# Design review: a helical minibinder against a Maribacter MerR family protein

The target is a MerR helix-turn-helix family regulatory protein from Maribacter, and the sequence used here may represent a single domain.

Target sequence: MNSENYIQIEVYCQQTQTPIEFIKDLLEFDMIEVQQIENKIYVEPHYIVEIERIYRLRKDLGINMEGIDTLNHMIKKVNRLEQELKLLRDRLTIYEH

The binding site is a long, mostly helical surface in the target's C-terminal half, where a leucine-rich hydrophobic stripe runs between charged side chains. The binder, an 84-residue miniprotein, lays two helices along it.

Starting binder sequence: SRAERRYIERLIALVAETTALANDTFAQINATMDRMFELRAQGYEDDDPEMVRLSARVGALFGRAGRLIPRLERYIRQIREGFQ

Predicted complex (target, then binder):
Amino acid sequence: MNSENYIQIEVYCQQTQTPIEFIKDLLEFDMIEVQQIENKIYVEPHYIVEIERIYRLRKDLGINMEGIDTLNHMIKKVNRLEQELKLLRDRLTIYEH
Amino acid sequence: SRAERRYIERLIALVAETTALANDTFAQINATMDRMFELRAQGYEDDDPEMVRLSARVGALFGRAGRLIPRLERYIRQIREGFQ
């Protein structure tokens, strides 16, 4: 495991004054993935951008977690359908009746 | 047959077009929410006519996405059935 690329969640929350309950919400909705090392919780840096975007939307606009989760679910579903389309296109190239 | 291949090809094109519309809709939702954030930071309140307009736009865009996704699922199901 390359710990130089990971960010400790508790330190991040303290430095940015982000409530830990918000991080727990993100975990509950599967919006981020964390790794626990020696009883401390870490996240890959690419999640920080998403954490900050969601926090700003929730805090500044009052958009609740359910609304953000719904959008992310729709995006994930379309991405899955796009992958299936790619497979169906490949299948069509060898299709005979 | 060639007719069956063309039918499947047409459905694949519809999926691609509908997917593009869905992705564009997601982009518009994000842009509209970003705009609402900018206005809130400038002191606009929720009852300001522009905030009300943007909030309604977000709702309409969610509705549009909610209609596009079942269409995608139907087209893909039809494509799969066309191979059987």

The structures and binding outcomes described here are all computed, and none has been measured. Each design is compared with its parent, the best design up to that point, and every change is made in the binder.

## 1. F83V

F83V scores about level with the parent. Near the end of the binder's second helix, Phe83 rests against target Leu88, Arg91, Leu92 and Tyr95. Valine keeps all but Tyr95, while binder Glu4 loses its hydrogen bond to that tyrosine and binder Arg5 lets go of target Leu92. The aromatic ring appears dispensable, but with no gain the starting design remains the parent.

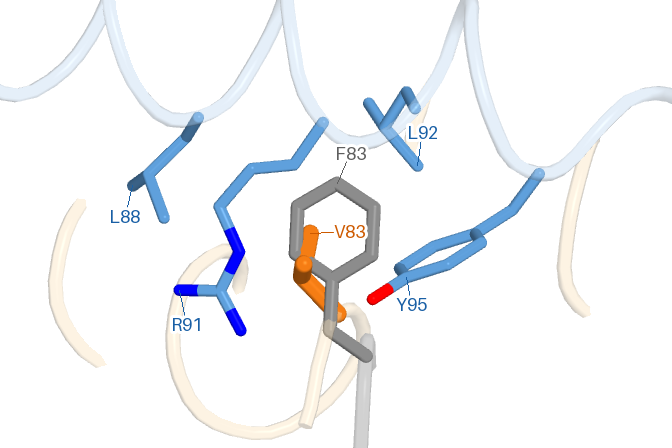
F83V beside target Leu88, Arg91, Leu92 and Tyr95, with the old side chain in gray, the new one in orange and target residues in blue. These views use one predicted model apiece and draw its polar contacts as dashes; the discussion ignores those that don't recur across predictions.

## 2. N23R+F26L

With N23R+F26L, predicted affinity is essentially unchanged. In the binder's first helix, Asn23 hydrogen-bonds to target Glu82. Arginine forms a salt bridge there, hydrogen-bonds to target Asn79 and touches Val78. Binder Phe26 sits among target Leu71, Met74, Ile75 and Val78, and leucine no longer reaches Leu71. The changes may offset each other or may both be neutral, and neither is kept.

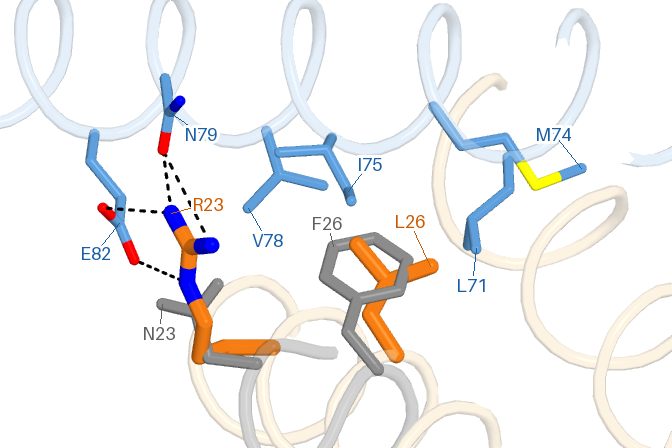
N23R+F26L with target Leu71, Met74, Ile75, Val78, Asn79 and Glu82.

## 3. F62M

F62M makes the design more likely to bind, by the model. From the binder's second helix, Phe62 contacts only target Leu71, whereas methionine also reaches Thr70 and Met74. A flexible, unbranched side chain probably follows this surface better than a rigid ring. The first helix gains contacts too, with binder Ala22, Met33 and Phe37 meeting target Val78, Leu61 and Leu57, respectively. This design becomes the parent.

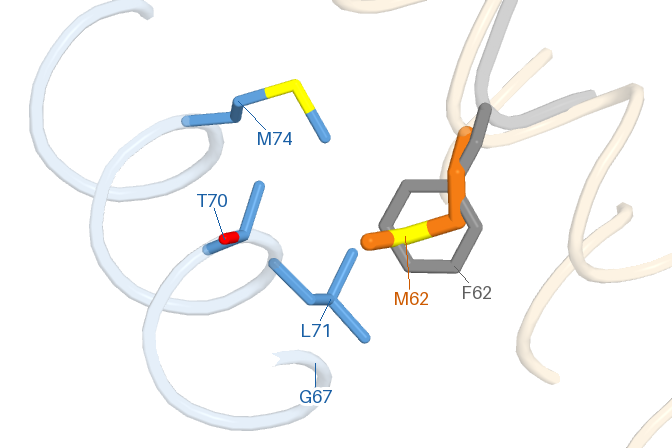
F62M with target Gly67, Thr70, Leu71 and Met74.

## 4. E4D

E4D leaves predicted affinity about where it was. In the parent, binder Glu4 lies against target Tyr95 and hydrogen-bonds to it. The shorter aspartate stays in contact but loses the bond, and a backbone hydrogen bond between binder Ser1 and target His97 also disappears. These polar links near the chain ends seem to contribute little. The change is not adopted.

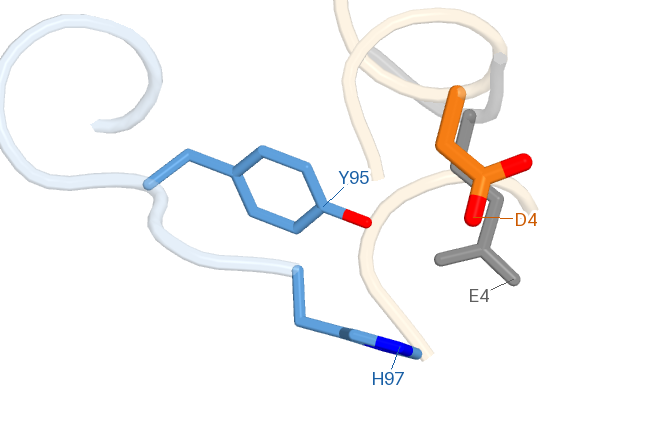
E4D near target Tyr95 and His97.

## 5. T19E+M62L

T19E+M62L scores below the parent. Binder Thr19 lies against target Glu82, so glutamate here brings like charges together, despite a new hydrogen bond to the Glu82 backbone. At binder position 62, leucine keeps target Leu71 but gives up Thr70 and Met74. Binder Ala65 also loses Met74, and binder Ile8 loses target Tyr95. Repulsion and poorer packing are both plausible causes, and this design cannot separate them. The parent stands.

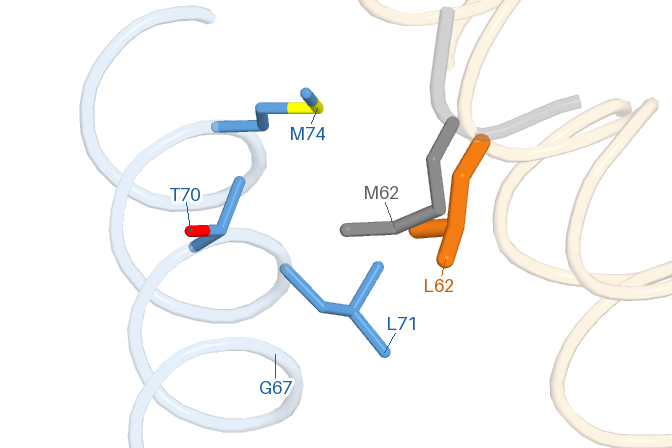
M62L with target Gly67, Thr70, Leu71 and Met74.

## 6. M33Y

Predicted affinity increases with M33Y. Met33, on the binder's first helix, occupies a hydrophobic patch formed by target Leu57, Leu61 and Ile63. Tyrosine touches the same residues, and its broad ring may fill the space more fully. A salt bridge also appears between neighboring binder Asp34 and target Arg53, so some of the benefit could be indirect. M33Y is carried forward with F62M.

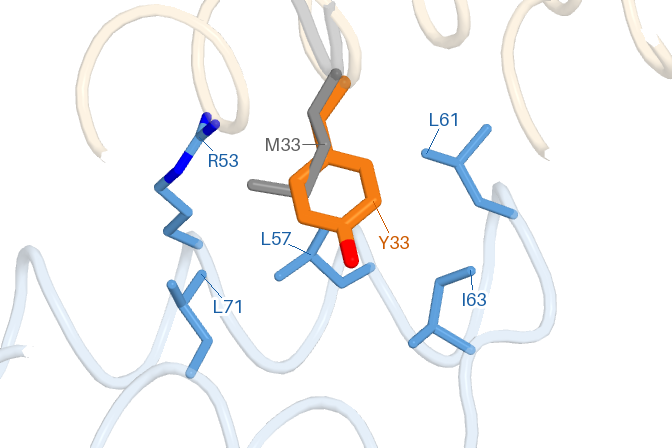
M33Y among target Arg53, Leu57, Leu61, Ile63 and Leu71.

## 7. A16I+I79L

By the model, A16I+I79L is about as likely to bind as the parent. Binder position 16 only grazes target Leu85 and Arg89, whether it holds alanine or isoleucine, and leucine at binder position 79 meets target Leu88 just as isoleucine does. Elsewhere, binder Leu72 gains target Val78, while binder Ile8 and Glu9 lose target Leu92 and binder Asn23 loses its bond to target Glu82. The added bulk finds no close fit, and the pair is dropped.

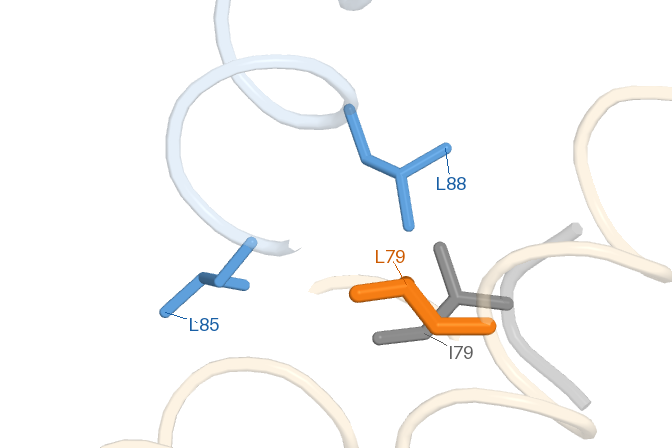
I79L beside target Leu85 and Leu88.

## 8. E73I

E73I makes no clear difference to predicted affinity. Glu73, on the binder's second helix, touches target Lys77 and Leu81 and forms a salt bridge with the lysine. Isoleucine preserves the packing without the charge. The salt bridge may be worth little, as is common where water competes for the charges, or nonpolar contact may compensate. Glu73 stays.

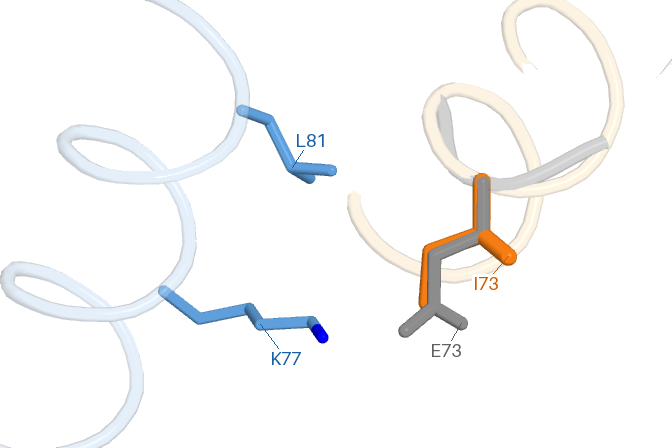
E73I with target Lys77 and Leu81.

## 9. E4R+D46L

E4R+D46L scores above the parent. Binder Glu4 only brushes target Tyr95 in this parent, while arginine settles against it. In the binder's loop, Asp46 has no consistent partner on the target, but leucine reaches Leu61, extending the hydrophobic cluster around binder Tyr33 and Met36. Either new contact could explain the gain, as could the removal of negative charge. Both changes pass into the new parent.

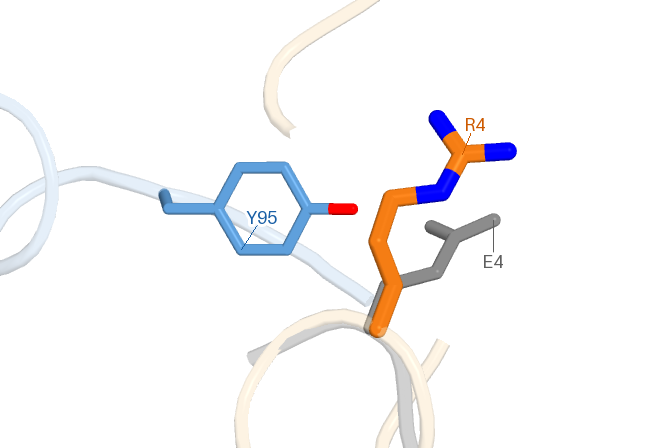
E4R beside target Tyr95.

## 10. F26Y+M36Y

F26Y+M36Y is far less likely to bind, by the model. In the parent, binder Phe26 is surrounded by target Leu71, Met74, Ile75 and Val78, and binder Met36 touches target Leu61. The variant cannot be placed reliably on the target, so there are no new contacts to interpret. Burying a hydroxyl at position 26 could be costly, and a ring might not fit at 36, but both ideas are conjecture. Neither change is kept.

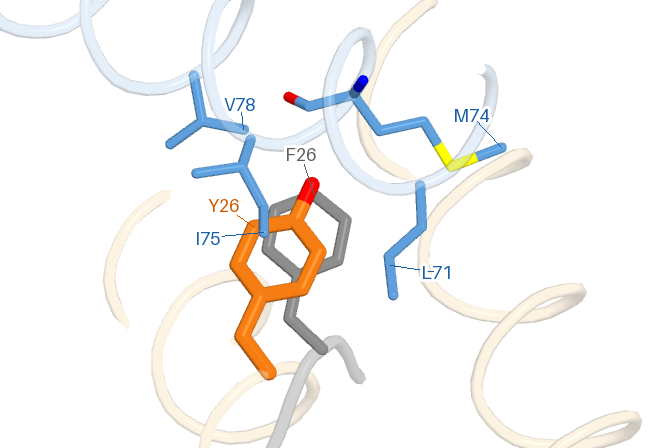
F26Y with target Leu71, Met74, Ile75 and Val78.

## 11. M36V+M62L

Predicted affinity decreases sharply with M36V+M62L. Valine at binder position 36 still touches target Leu61. Leucine at 62, however, loses target Thr70 and only skims Leu71 and Met74, and binder Ala65 again parts from Met74. The resemblance to design 5 suggests that branched leucine cannot match methionine's reach, although valine's poor helix propensity may add to the loss. Both methionines stay.

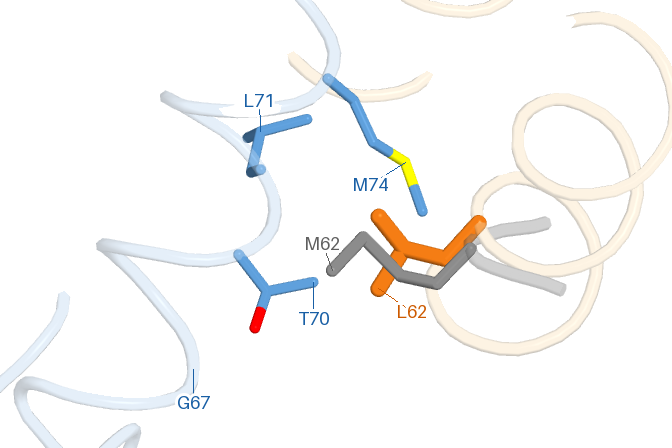
M62L beside target Gly67, Thr70, Leu71 and Met74.

## 12. A22W+M36F

A22W+M36F scores far below the parent. Binder Ala22 touches target Val78, and tryptophan spreads onto Met74 and Ile75 as well. It appears to displace its neighbors, since binder Phe26 loses Met74 and Val78 and binder Asn23 loses its hydrogen bond to target Glu82. Meanwhile, phenylalanine at binder position 36 fails to hold methionine's contact with target Leu61. Either change could be responsible, and both are discarded.

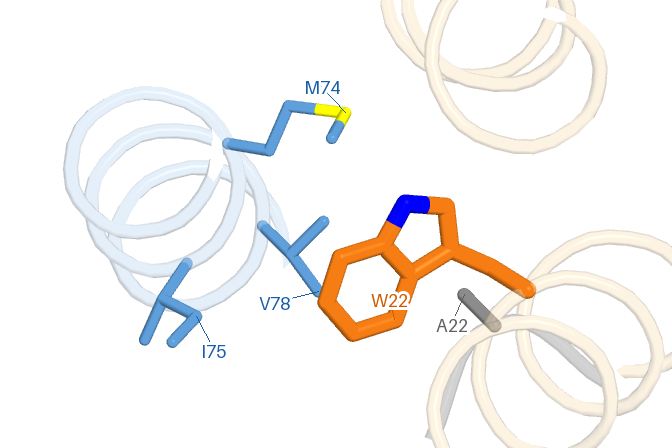
A22W with target Met74, Ile75 and Val78.

## 13. R5Y

R5Y scores much the same as the parent. Early in the first helix, binder Arg5 lies along target Leu92 and Tyr95 and hydrogen-bonds to their backbone. Tyrosine gives up those bonds but touches both residues and adds target His97. Aromatic packing may be an even trade for the polar contacts at this end of the site. Arg5 is retained.

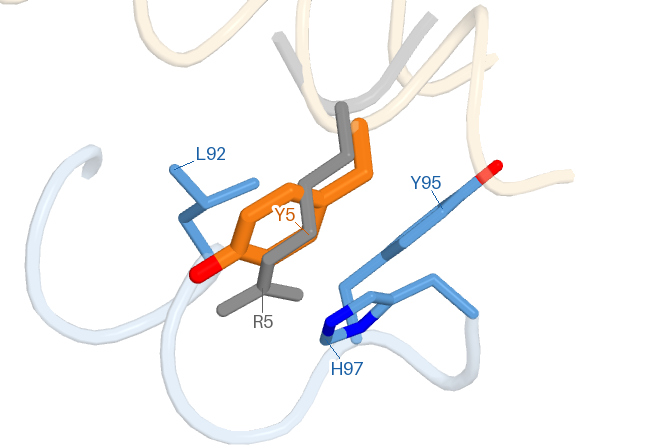
R5Y near target Leu92, Tyr95 and His97.

## 14. S1Q+R40H

Predicted affinity holds roughly steady with S1Q+R40H. Binder Ser1 makes a backbone hydrogen bond to target His97, whereas glutamine has only glancing contact with Tyr95 and His97. At the far end of the first helix, histidine replaces the bond from binder Arg40 to the backbone of target Asp60 with simple packing. Binder Tyr33 and Phe37 also lose target Leu61 and Asp60, respectively. Neither peripheral hydrogen bond looks essential, and the parent is unchanged.

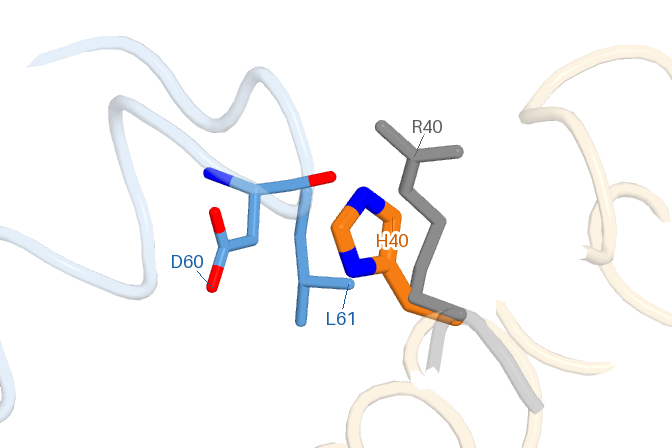
R40H beside target Asp60 and Leu61.

## 15. F26W+F37W

F26W+F37W brings a large decrease in predicted affinity. Each tryptophan keeps the target partners of the phenylalanine it replaces: Leu71, Met74, Ile75 and Val78 for position 26, and Arg56, Leu57, Asp60 and Leu61 for position 37. The second helix even gains some packing. However, binder Asn23 loses its hydrogen bond to target Glu82, and binder Asp34 its salt bridge to target Arg53. The larger rings may strain the fit, though the contacts do not fully explain so large a drop. The pair is set aside.

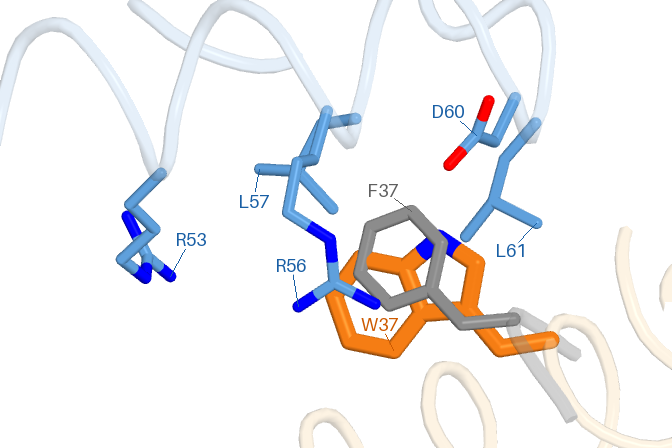
F37W with target Arg53, Arg56, Leu57, Asp60 and Leu61.

## 16. R2I

R2I is about as likely to bind as the parent, by the model. Binder Arg2 scarcely reaches target His97, and isoleucine makes no lasting contact, which is consistent with a position outside the working interface. The change is not carried forward.

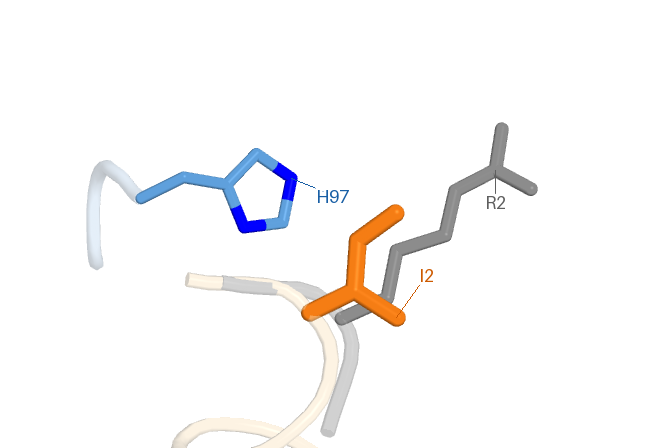
R2I near target His97.

## 17. M36A+F37L

M36A+F37L scores on a par with the parent. Alanine at binder position 36 still meets target Leu61. Leucine at 37 retains target Arg56, Leu57 and Leu61 but loses Asp60, and binder Tyr33 slips off Leu61. Smaller, helix-friendly nonpolar residues seem sufficient here, at least in combination. They offer no advantage, so the parent stays.

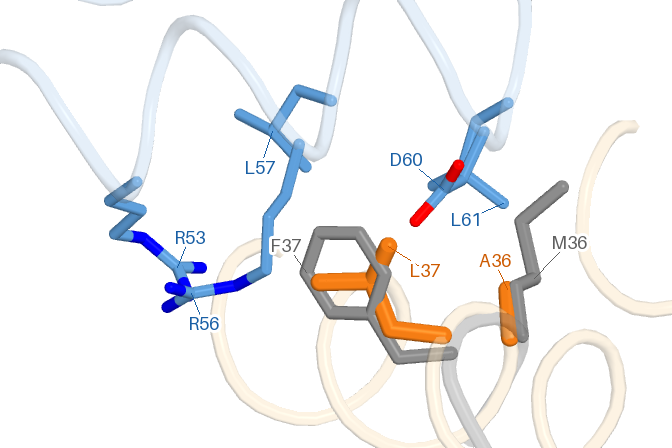
M36A+F37L with target Arg53, Arg56, Leu57, Asp60 and Leu61.

## The best design and what the predictions favor

Design 9 is the best overall. It carries E4R+M33Y+D46L+F62M, scores far above the starting design and has a confidently predicted interface.

Final binder sequence: SRARRRYIERLIALVAETTALANDTFAQINATYDRMFELRAQGYELDDPEMVRLSARVGALMGRAGRLIPRLERYIRQIREGFQ

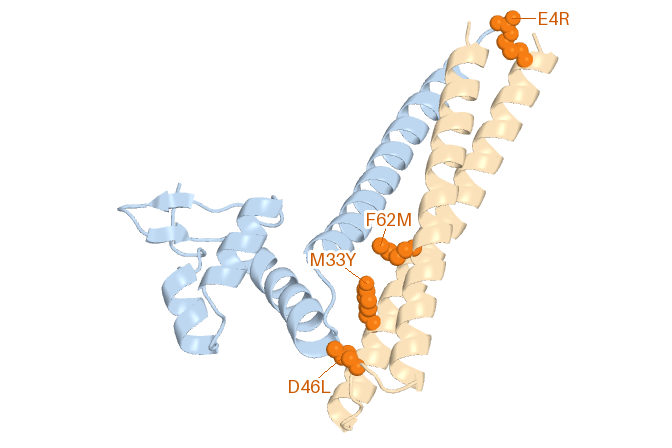
The whole final complex, with the target in pale blue, the binder in pale orange and the side chains that differ from the start as orange spheres.

The predictions favor continuous, closely fitted nonpolar coverage of the target's stripe. At its center, binder Phe26 and Met62 share target Leu71 and Met74. Methionine is preferred to phenylalanine at 62, and both designs with leucine there score lower. Position 26 accepts phenylalanine, or leucine alongside N23R. Binder Ile12, Val15, Ile29, Ile69, Leu72 and Ile76 extend the coverage, though none is varied here.

Around target Leu57, Leu61 and Ile63, the model prefers tyrosine to methionine at binder position 33 and accepts either Met36 with Phe37 or Ala36 with Leu37. Leucine at loop position 46 and arginine at position 4 are favored as a pair. Changes at binder positions 1, 2, 5, 16, 40, 73, 79 and 83 show little predicted effect, so these look more forgiving.

The predictions argue against crowding the first helix with tryptophan at 22, 26 or 37, tyrosine at 26 or an aromatic ring at 36. They also disfavor the designs with valine at 36 or with glutamate at 19, facing target Glu82. Each of these cautions comes from paired changes, so the cost of any single substitution remains uncertain.